Q: The target is the antitoxin HicB from Microcystis: MSTSNKTKLESLEFYLGLKYPITIYPDDDEGYVSEIKDLPGCFTQGETIEETLANIDDARKLWLETAYEYGDHIPLPSTNIMGEVESF

The starting nanobody, numbered sequentially like the target, is: QVQLVESGGGLVQAGGSLRLSCAASGFTARYYITAWYRQAPGKQRELVAAIITAGPTQYADFVKGRFTISRGNAKNTVYLQMNSLSVEDTAVYYCATMLIGSGDLPGRYWGQGTQVTVSS

Modelled complex:
Amino acid sequence: MSTSNKTKLESLEFYLGLKYPITIYPDDDEGYVSEIKDLPGCFTQGETIEETLANIDDARKLWLETAYEYGDHIPLPSTNIMGEVESF
Amino acid sequence: QVQLVESGGGLVQAGGSLRLSCAASGFTARYYITAWYRQAPGKQRELVAAIITAGPTQYADFVKGRFTISRGNAKNTVYLQMNSLSVEDTAVYYCATMLIGSGDLPGRYWGQGTQVTVSS
């Protein structure tokens, strides 16, 4: 009757700790656009790379918090850990 | 205070077109995402299309090529032009805006939804 050892994998804190790849694109006008491809609709912009990274991190947290609150499906990162762990 | 008002849903024959509108108000955030999501009975809510303040767009694989999201000349109005509709597109379509940090009321905000029904 063990709960799955994945019980922590379903907590919000678990998802907030996952490492989702971030893609950044230069914009035609000055600035940048970024997205987290694994989290549909999670993308943003900024004038500098630093601003853009801060914005996408905020967007990630909000995306995950909202999806968790509503019980929506939360995809796992395409690469859970950079080069260390593969799918089981 | 944040308000999203959808319009443009309705009944349409397969192969037809509809244009959804989303008017958003009540915020001053410099960066925000406006997206259309849909939910059919018994299914999970899913992204359809999204647009950010600067104009770049994102589409779900299933709608790319048939739907176009755009920002209107009225600053906080976003449109979803839906062409070549099929019965699988029948769902409630929700407008959502994600406001990111900077002192405004951060959060993801949803409209009430507008029904799209595609008949064969």

A: Every structure and binding outcome discussed here is computed rather than measured.

Q: Binder R30, in CDR1, forms a salt bridge with target E51. If I introduce R30→K, does binding go down?

A: No, predicted binding holds steady. Lysine pairs with target E47 instead, and binder I100 gains contact with target N55. Either positive side chain seems to suit this acidic patch. The change is set aside.

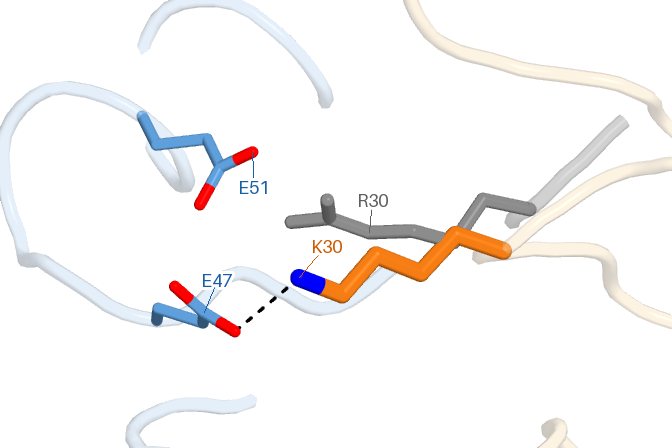
R30→K beside target E47 and E51, with the old side chain gray, the new one orange and target residues blue. Each close-up shows one of several predicted models, with close polar atoms joined by dashes; only those that persist from model to model count as bonds in the text.

Q: Binder I52, in CDR2, lies against target V33, F43, T44 and Q45. Does I52→Y leave the target bound more firmly?

A: No, far less firmly in the prediction, so isoleucine stays. No reliable bound structure emerges, but tyrosine may be too bulky to fit against these strands.

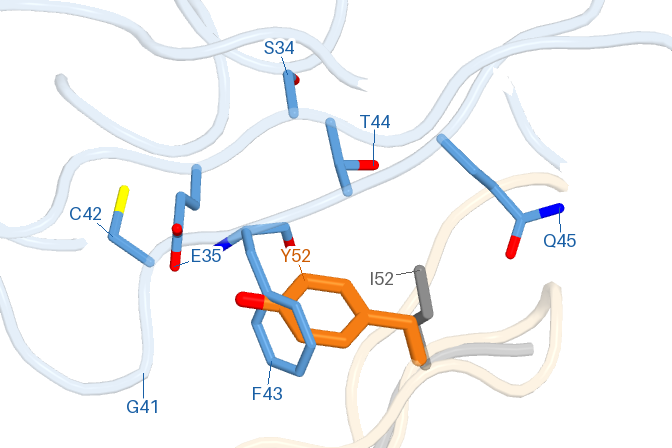
I52→Y laid onto the earlier pose, with target S34, E35 and G41 through Q45.

Q: Binder Y31, in CDR1, touches target Q45, G46 and E51, and hydrogen-bonds to E51. Does the Y31→G version have improved binding?

A: No, predicted binding declines, and tyrosine stays. The mutant's placement is uncertain, though losing both the ring's packing and its hydroxyl is a likely cause.

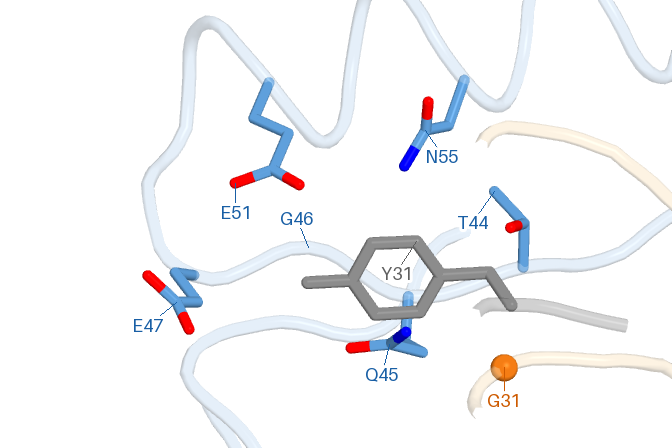
Y31→G with target T44 through E47, E51 and N55.

Q: Binder A50, in CDR2, rests on target F43. Is the interaction likely to be reinforced by A50→W?

A: No, it is predicted to be undermined, so alanine stays. There is no dependable structure to inspect, but the space beside F43 probably cannot hold tryptophan.

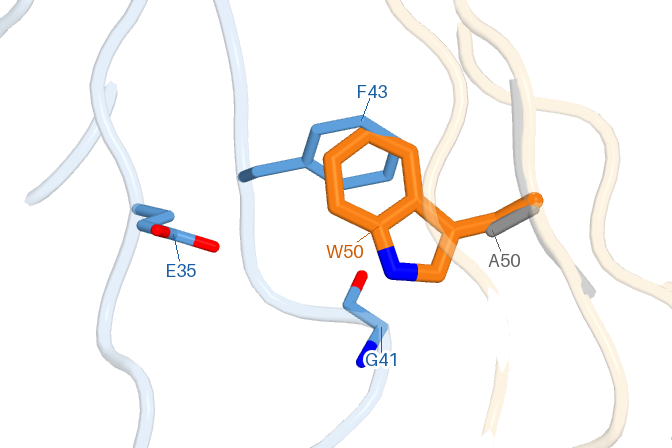
A50→W laid onto the earlier pose, with target E35, G41 and F43.

Q: Binder P106, in CDR3, has no lasting target contact. If P106→E were the only difference, would binding remain the same?

A: No, it is predicted to increase, making this the best design so far. Glutamate sits near target D58, a pairing of like charges that cannot explain the gain. Binder I100 picks up target N55, so removing proline may let the loop settle differently.

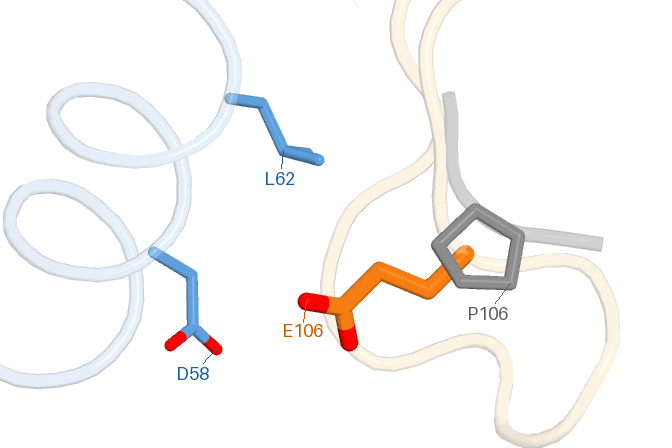
P106→E with target D58 and L62.

Q: In that design, binder I52 contacts target V33, F43 and T44. Is the I52→P mutant an improvement?

A: No, it is a large predicted step backward and is dropped. Its bound arrangement is unresolved. Proline may both remove packing and distort the neighboring backbone, where binder T53 and A54 hydrogen-bond to target Q45.

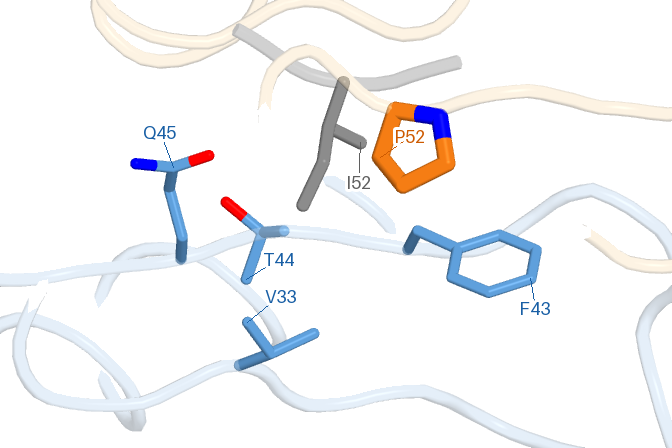
I52→P with target V33, F43, T44 and Q45.

Q: Binder R30 now lies against target E47 in a salt bridge, while binder T34, also in CDR1, has no stable contact. If I introduce R30→K and T34→M together, does binding go down?

A: No, predicted binding goes up, and both are kept. K30 retains the bridge, and M34 makes no stable contact either. Binder M98 gains target W63, while binder R45 loses target Y70 and binder I100 loses target D58. Lysine alone is neutral in the starting design, which hints at an indirect role for methionine, but no mutant isolates it.

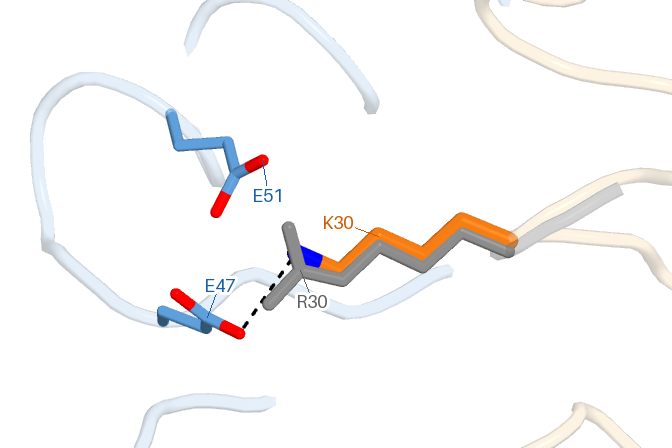
R30→K with target E47 and E51.

Q: Binder L99, in CDR3, only grazes target L62. Does L99→V leave the target bound more firmly than the best design so far does?

A: No, about as firmly, as modelled, so leucine stays. Valine also grazes L62, and binder L47 gains contact with target G41. So marginal a side-chain contact probably contributes little.

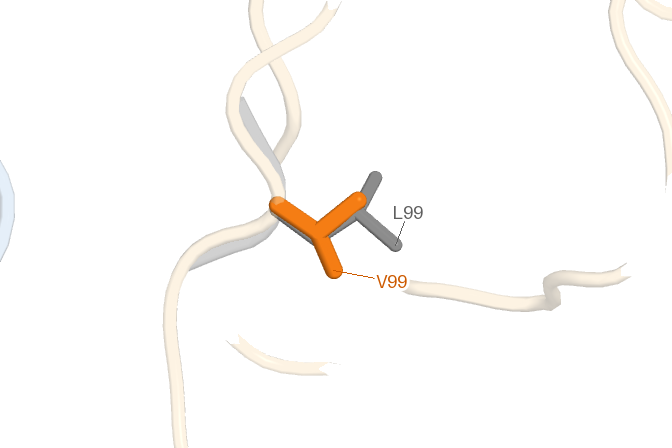
L99→V, with no target residue close enough to draw.

Q: Binder P56, in CDR2, lightly brushes target D27, V33 and F43. Does the P56→E version have improved binding?

A: Yes, predicted binding improves, and the change is kept. Glutamate rests against V33, and binder R45 regains target Y70. Better packing may outweigh the repulsion from nearby D27.

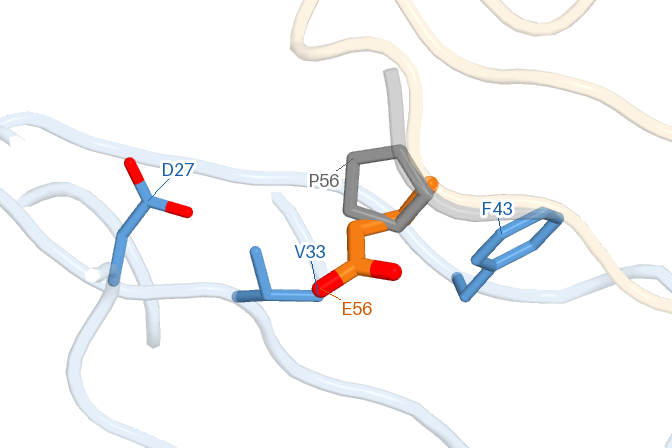
P56→E with target D27, V33 and F43.

Q: Binder M98, in CDR3, nestles against target A59, L62 and W63. Is the interaction likely to be reinforced by M98→D?

A: No, it is predicted to be severely undermined, so methionine stays. The complex cannot be placed with confidence, but a short, charged side chain probably suits this hydrophobic helix face poorly.

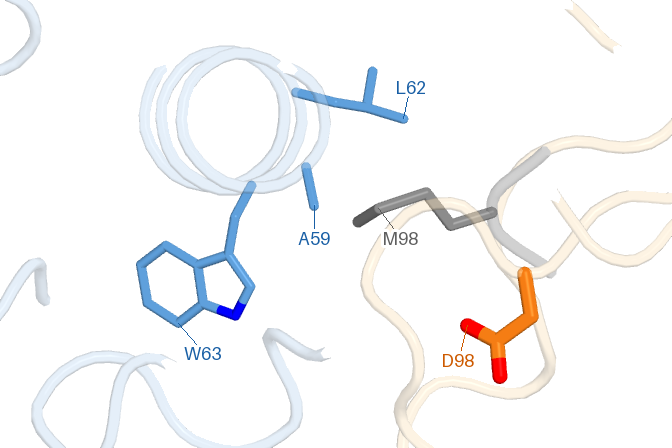
M98→D with target A59, L62 and W63.

Q: Binder G107, in CDR3, just reaches target L62. If G107→Y were the only difference, would binding remain the same?

A: No, it is predicted to decrease sharply, and glycine stays. No trustworthy structure results. The loop may need glycine's small size or its backbone freedom.

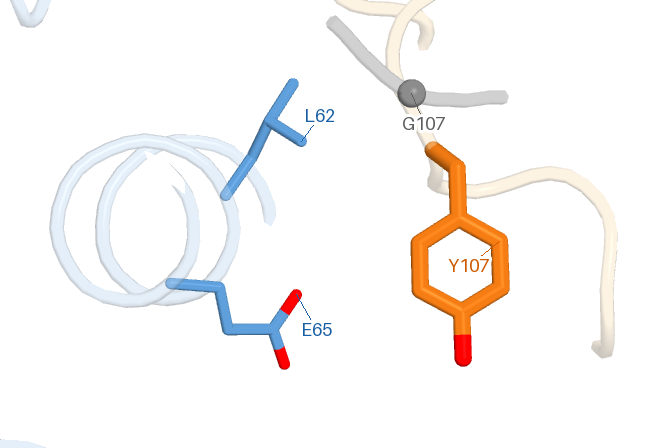
G107→Y with target L62 and E65.

Q: Binder R108, in CDR3, leans on target T66. Is the R108→Q mutant an improvement?

A: Yes, a predicted improvement, and it becomes the best design so far. Glutamine keeps the T66 contact, while binder R45, in the framework, gains a salt bridge with target D72. A shorter, neutral side chain may let this edge of the interface seat better.

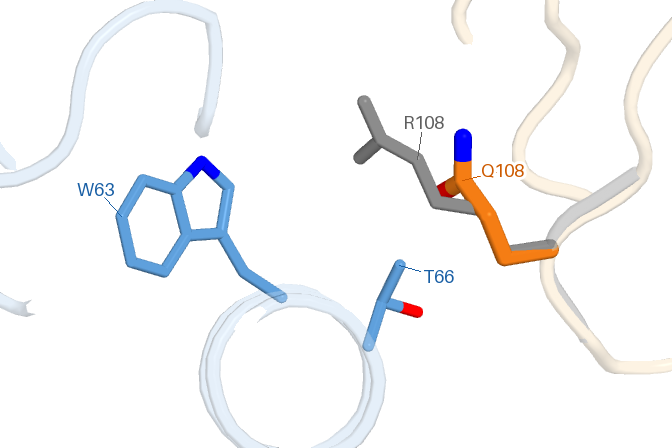
R108→Q with target W63 and T66.

Q: With glutamine next door, binder G107 still skims target L62. If I introduce G107→Y now, does binding go down?

A: Yes, predicted binding again drops steeply, so glycine remains. Tyrosine finds no lasting contact. In the binder's framework, Q44 loses its packing with target D72 and its hydrogen bond to the target H73 backbone, and W110 loses target T66. The ring seems to unsettle other contacts while adding none.

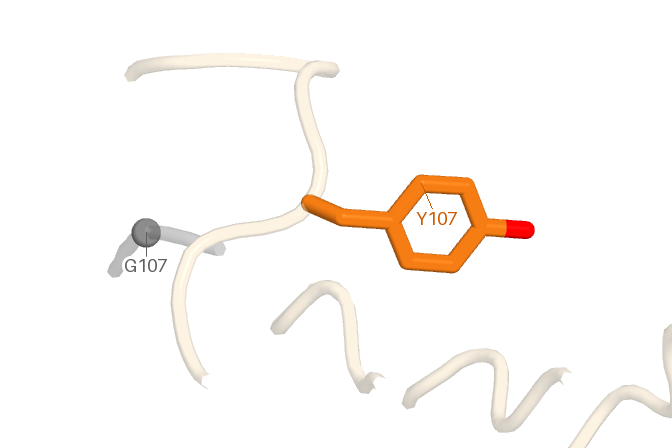
G107→Y with the old binder laid onto the new pose and no target residue close enough to draw.

Q: Binder I52 touches target F43 and T44, and binder M98 touches target A59, L62 and W63. Do I52→N and M98→T together leave the target bound more firmly?

A: No, far less firmly by prediction, and neither is kept. The bound geometry is uncertain. Both put polar groups where hydrophobic side chains pack, a plausible cause, but their effects cannot be separated.

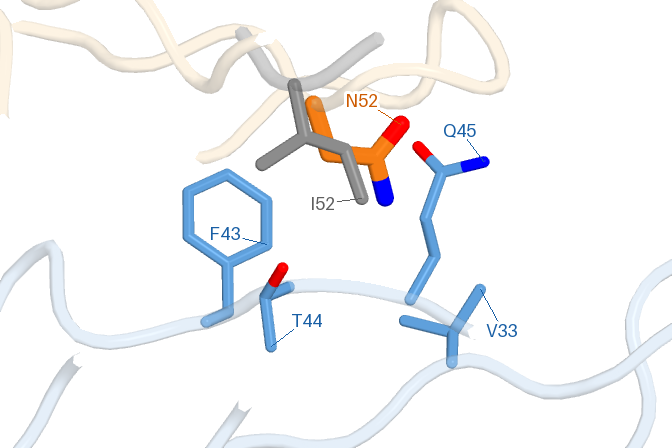
I52→N laid onto the earlier pose, with target V33, F43, T44 and Q45.

Q: Binder T57, in CDR2, makes glancing contact with target F43. Compared with the best design so far, does the T57→M version bind better?

A: No, predicted binding is on a par, so threonine stays. Methionine's contact is just as slight, suggesting its extra length goes unused. Binder R45 loses its bridge to target D72 at no evident cost.

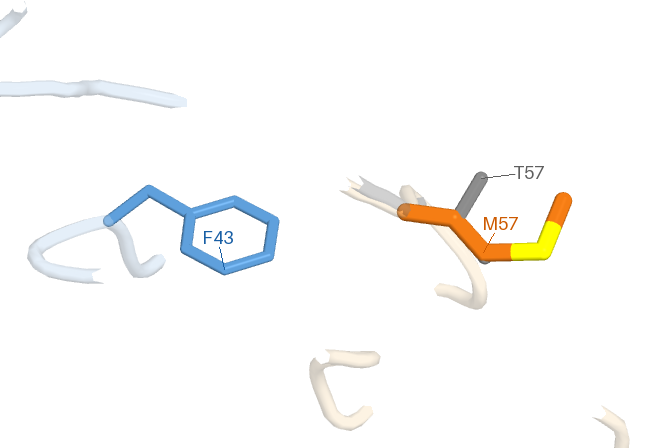
T57→M with target F43.

Q: In CDR2, binder A50 and Q58 both touch target F43, and Q58 hydrogen-bonds to target E35 and the G41 backbone. Is the interaction likely to be reinforced by A50→V with Q58→E?

A: No, it is predicted to be greatly undermined, and both are dropped. Each still touches F43, but both hydrogen bonds vanish, and glutamate sits near the like charge of E35. That could explain the loss, though crowding by valine may contribute.

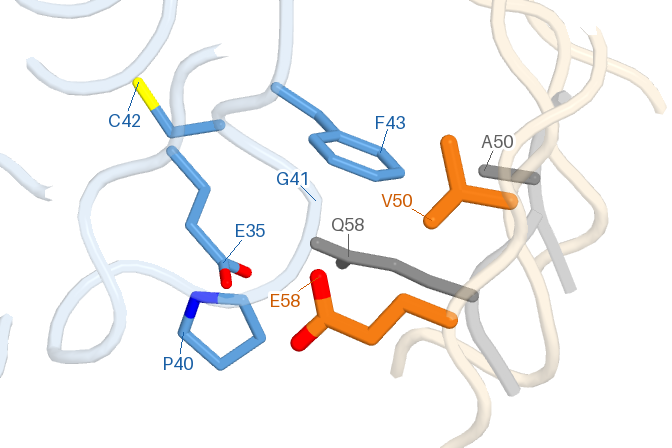
Q58→E and A50→V with target E35 and P40 through F43.

Q: Binder Q108 rests on target T66. If Q108→E were the only difference, would binding remain the same?

A: No, it is predicted to decrease greatly, so glutamine stays. No reliable complex emerges. The two side chains are nearly the same shape, which points to the negative charge as the problem.

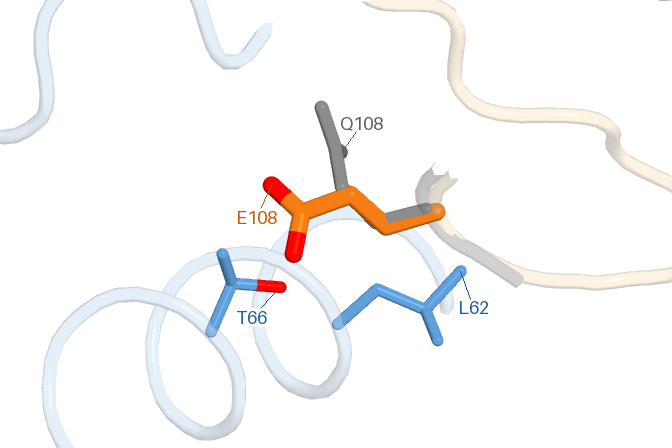
Q108→E laid onto the earlier pose, with target L62 and T66.

Q: Which design ranks best overall?

A: The one carrying R30→K, T34→M, P56→E, P106→E and R108→Q. Its interface is modelled with confidence, and it is predicted to bind far better than the start.

Its sequence is: QVQLVESGGGLVQAGGSLRLSCAASGFTAKYYIMAWYRQAPGKQRELVAAIITAGETQYADFVKGRFTISRGNAKNTVYLQMNSLSVEDTAVYYCATMLIGSGDLEGQYWGQGTQVTVSS

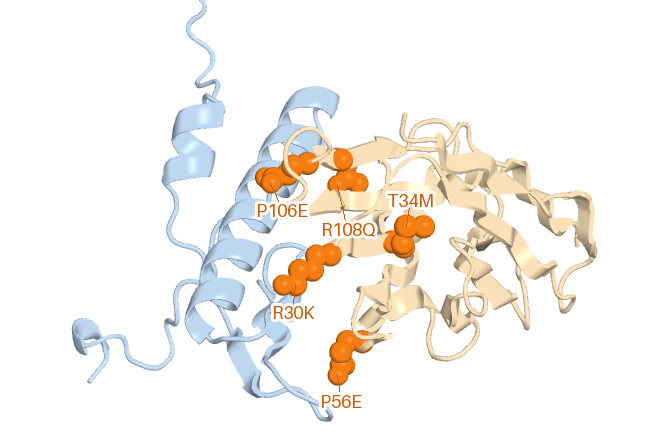
The final complex, with the target pale blue, the binder pale orange and side chains that differ from the start as orange spheres.

Q: What does this target want from a binder?

A: The predictions favor hydrophobic packing on two surfaces. The target's strands around F43 suit a small A50 and an aliphatic I52 on the binder, and its helix at A59, L62 and W63 suits binder M98, supported by I100. The binder's framework extends the contact, with R45 and W110 against target Y70.

Around these patches, the favored binder has a positive residue at 30 for target E47 and E51, tyrosine at 31, backbone hydrogen bonds from 53 and 54 to target Q45, neutral glutamines at 58 and 108, and glycine at 107.

On the binder, the predictions argue against large rings at 50, 52 or 107, proline at 52, and acids at 98, 108 and probably 58. Glutamate is nonetheless favored over proline at 56 and 106, even near target aspartates, so charge has to be judged position by position.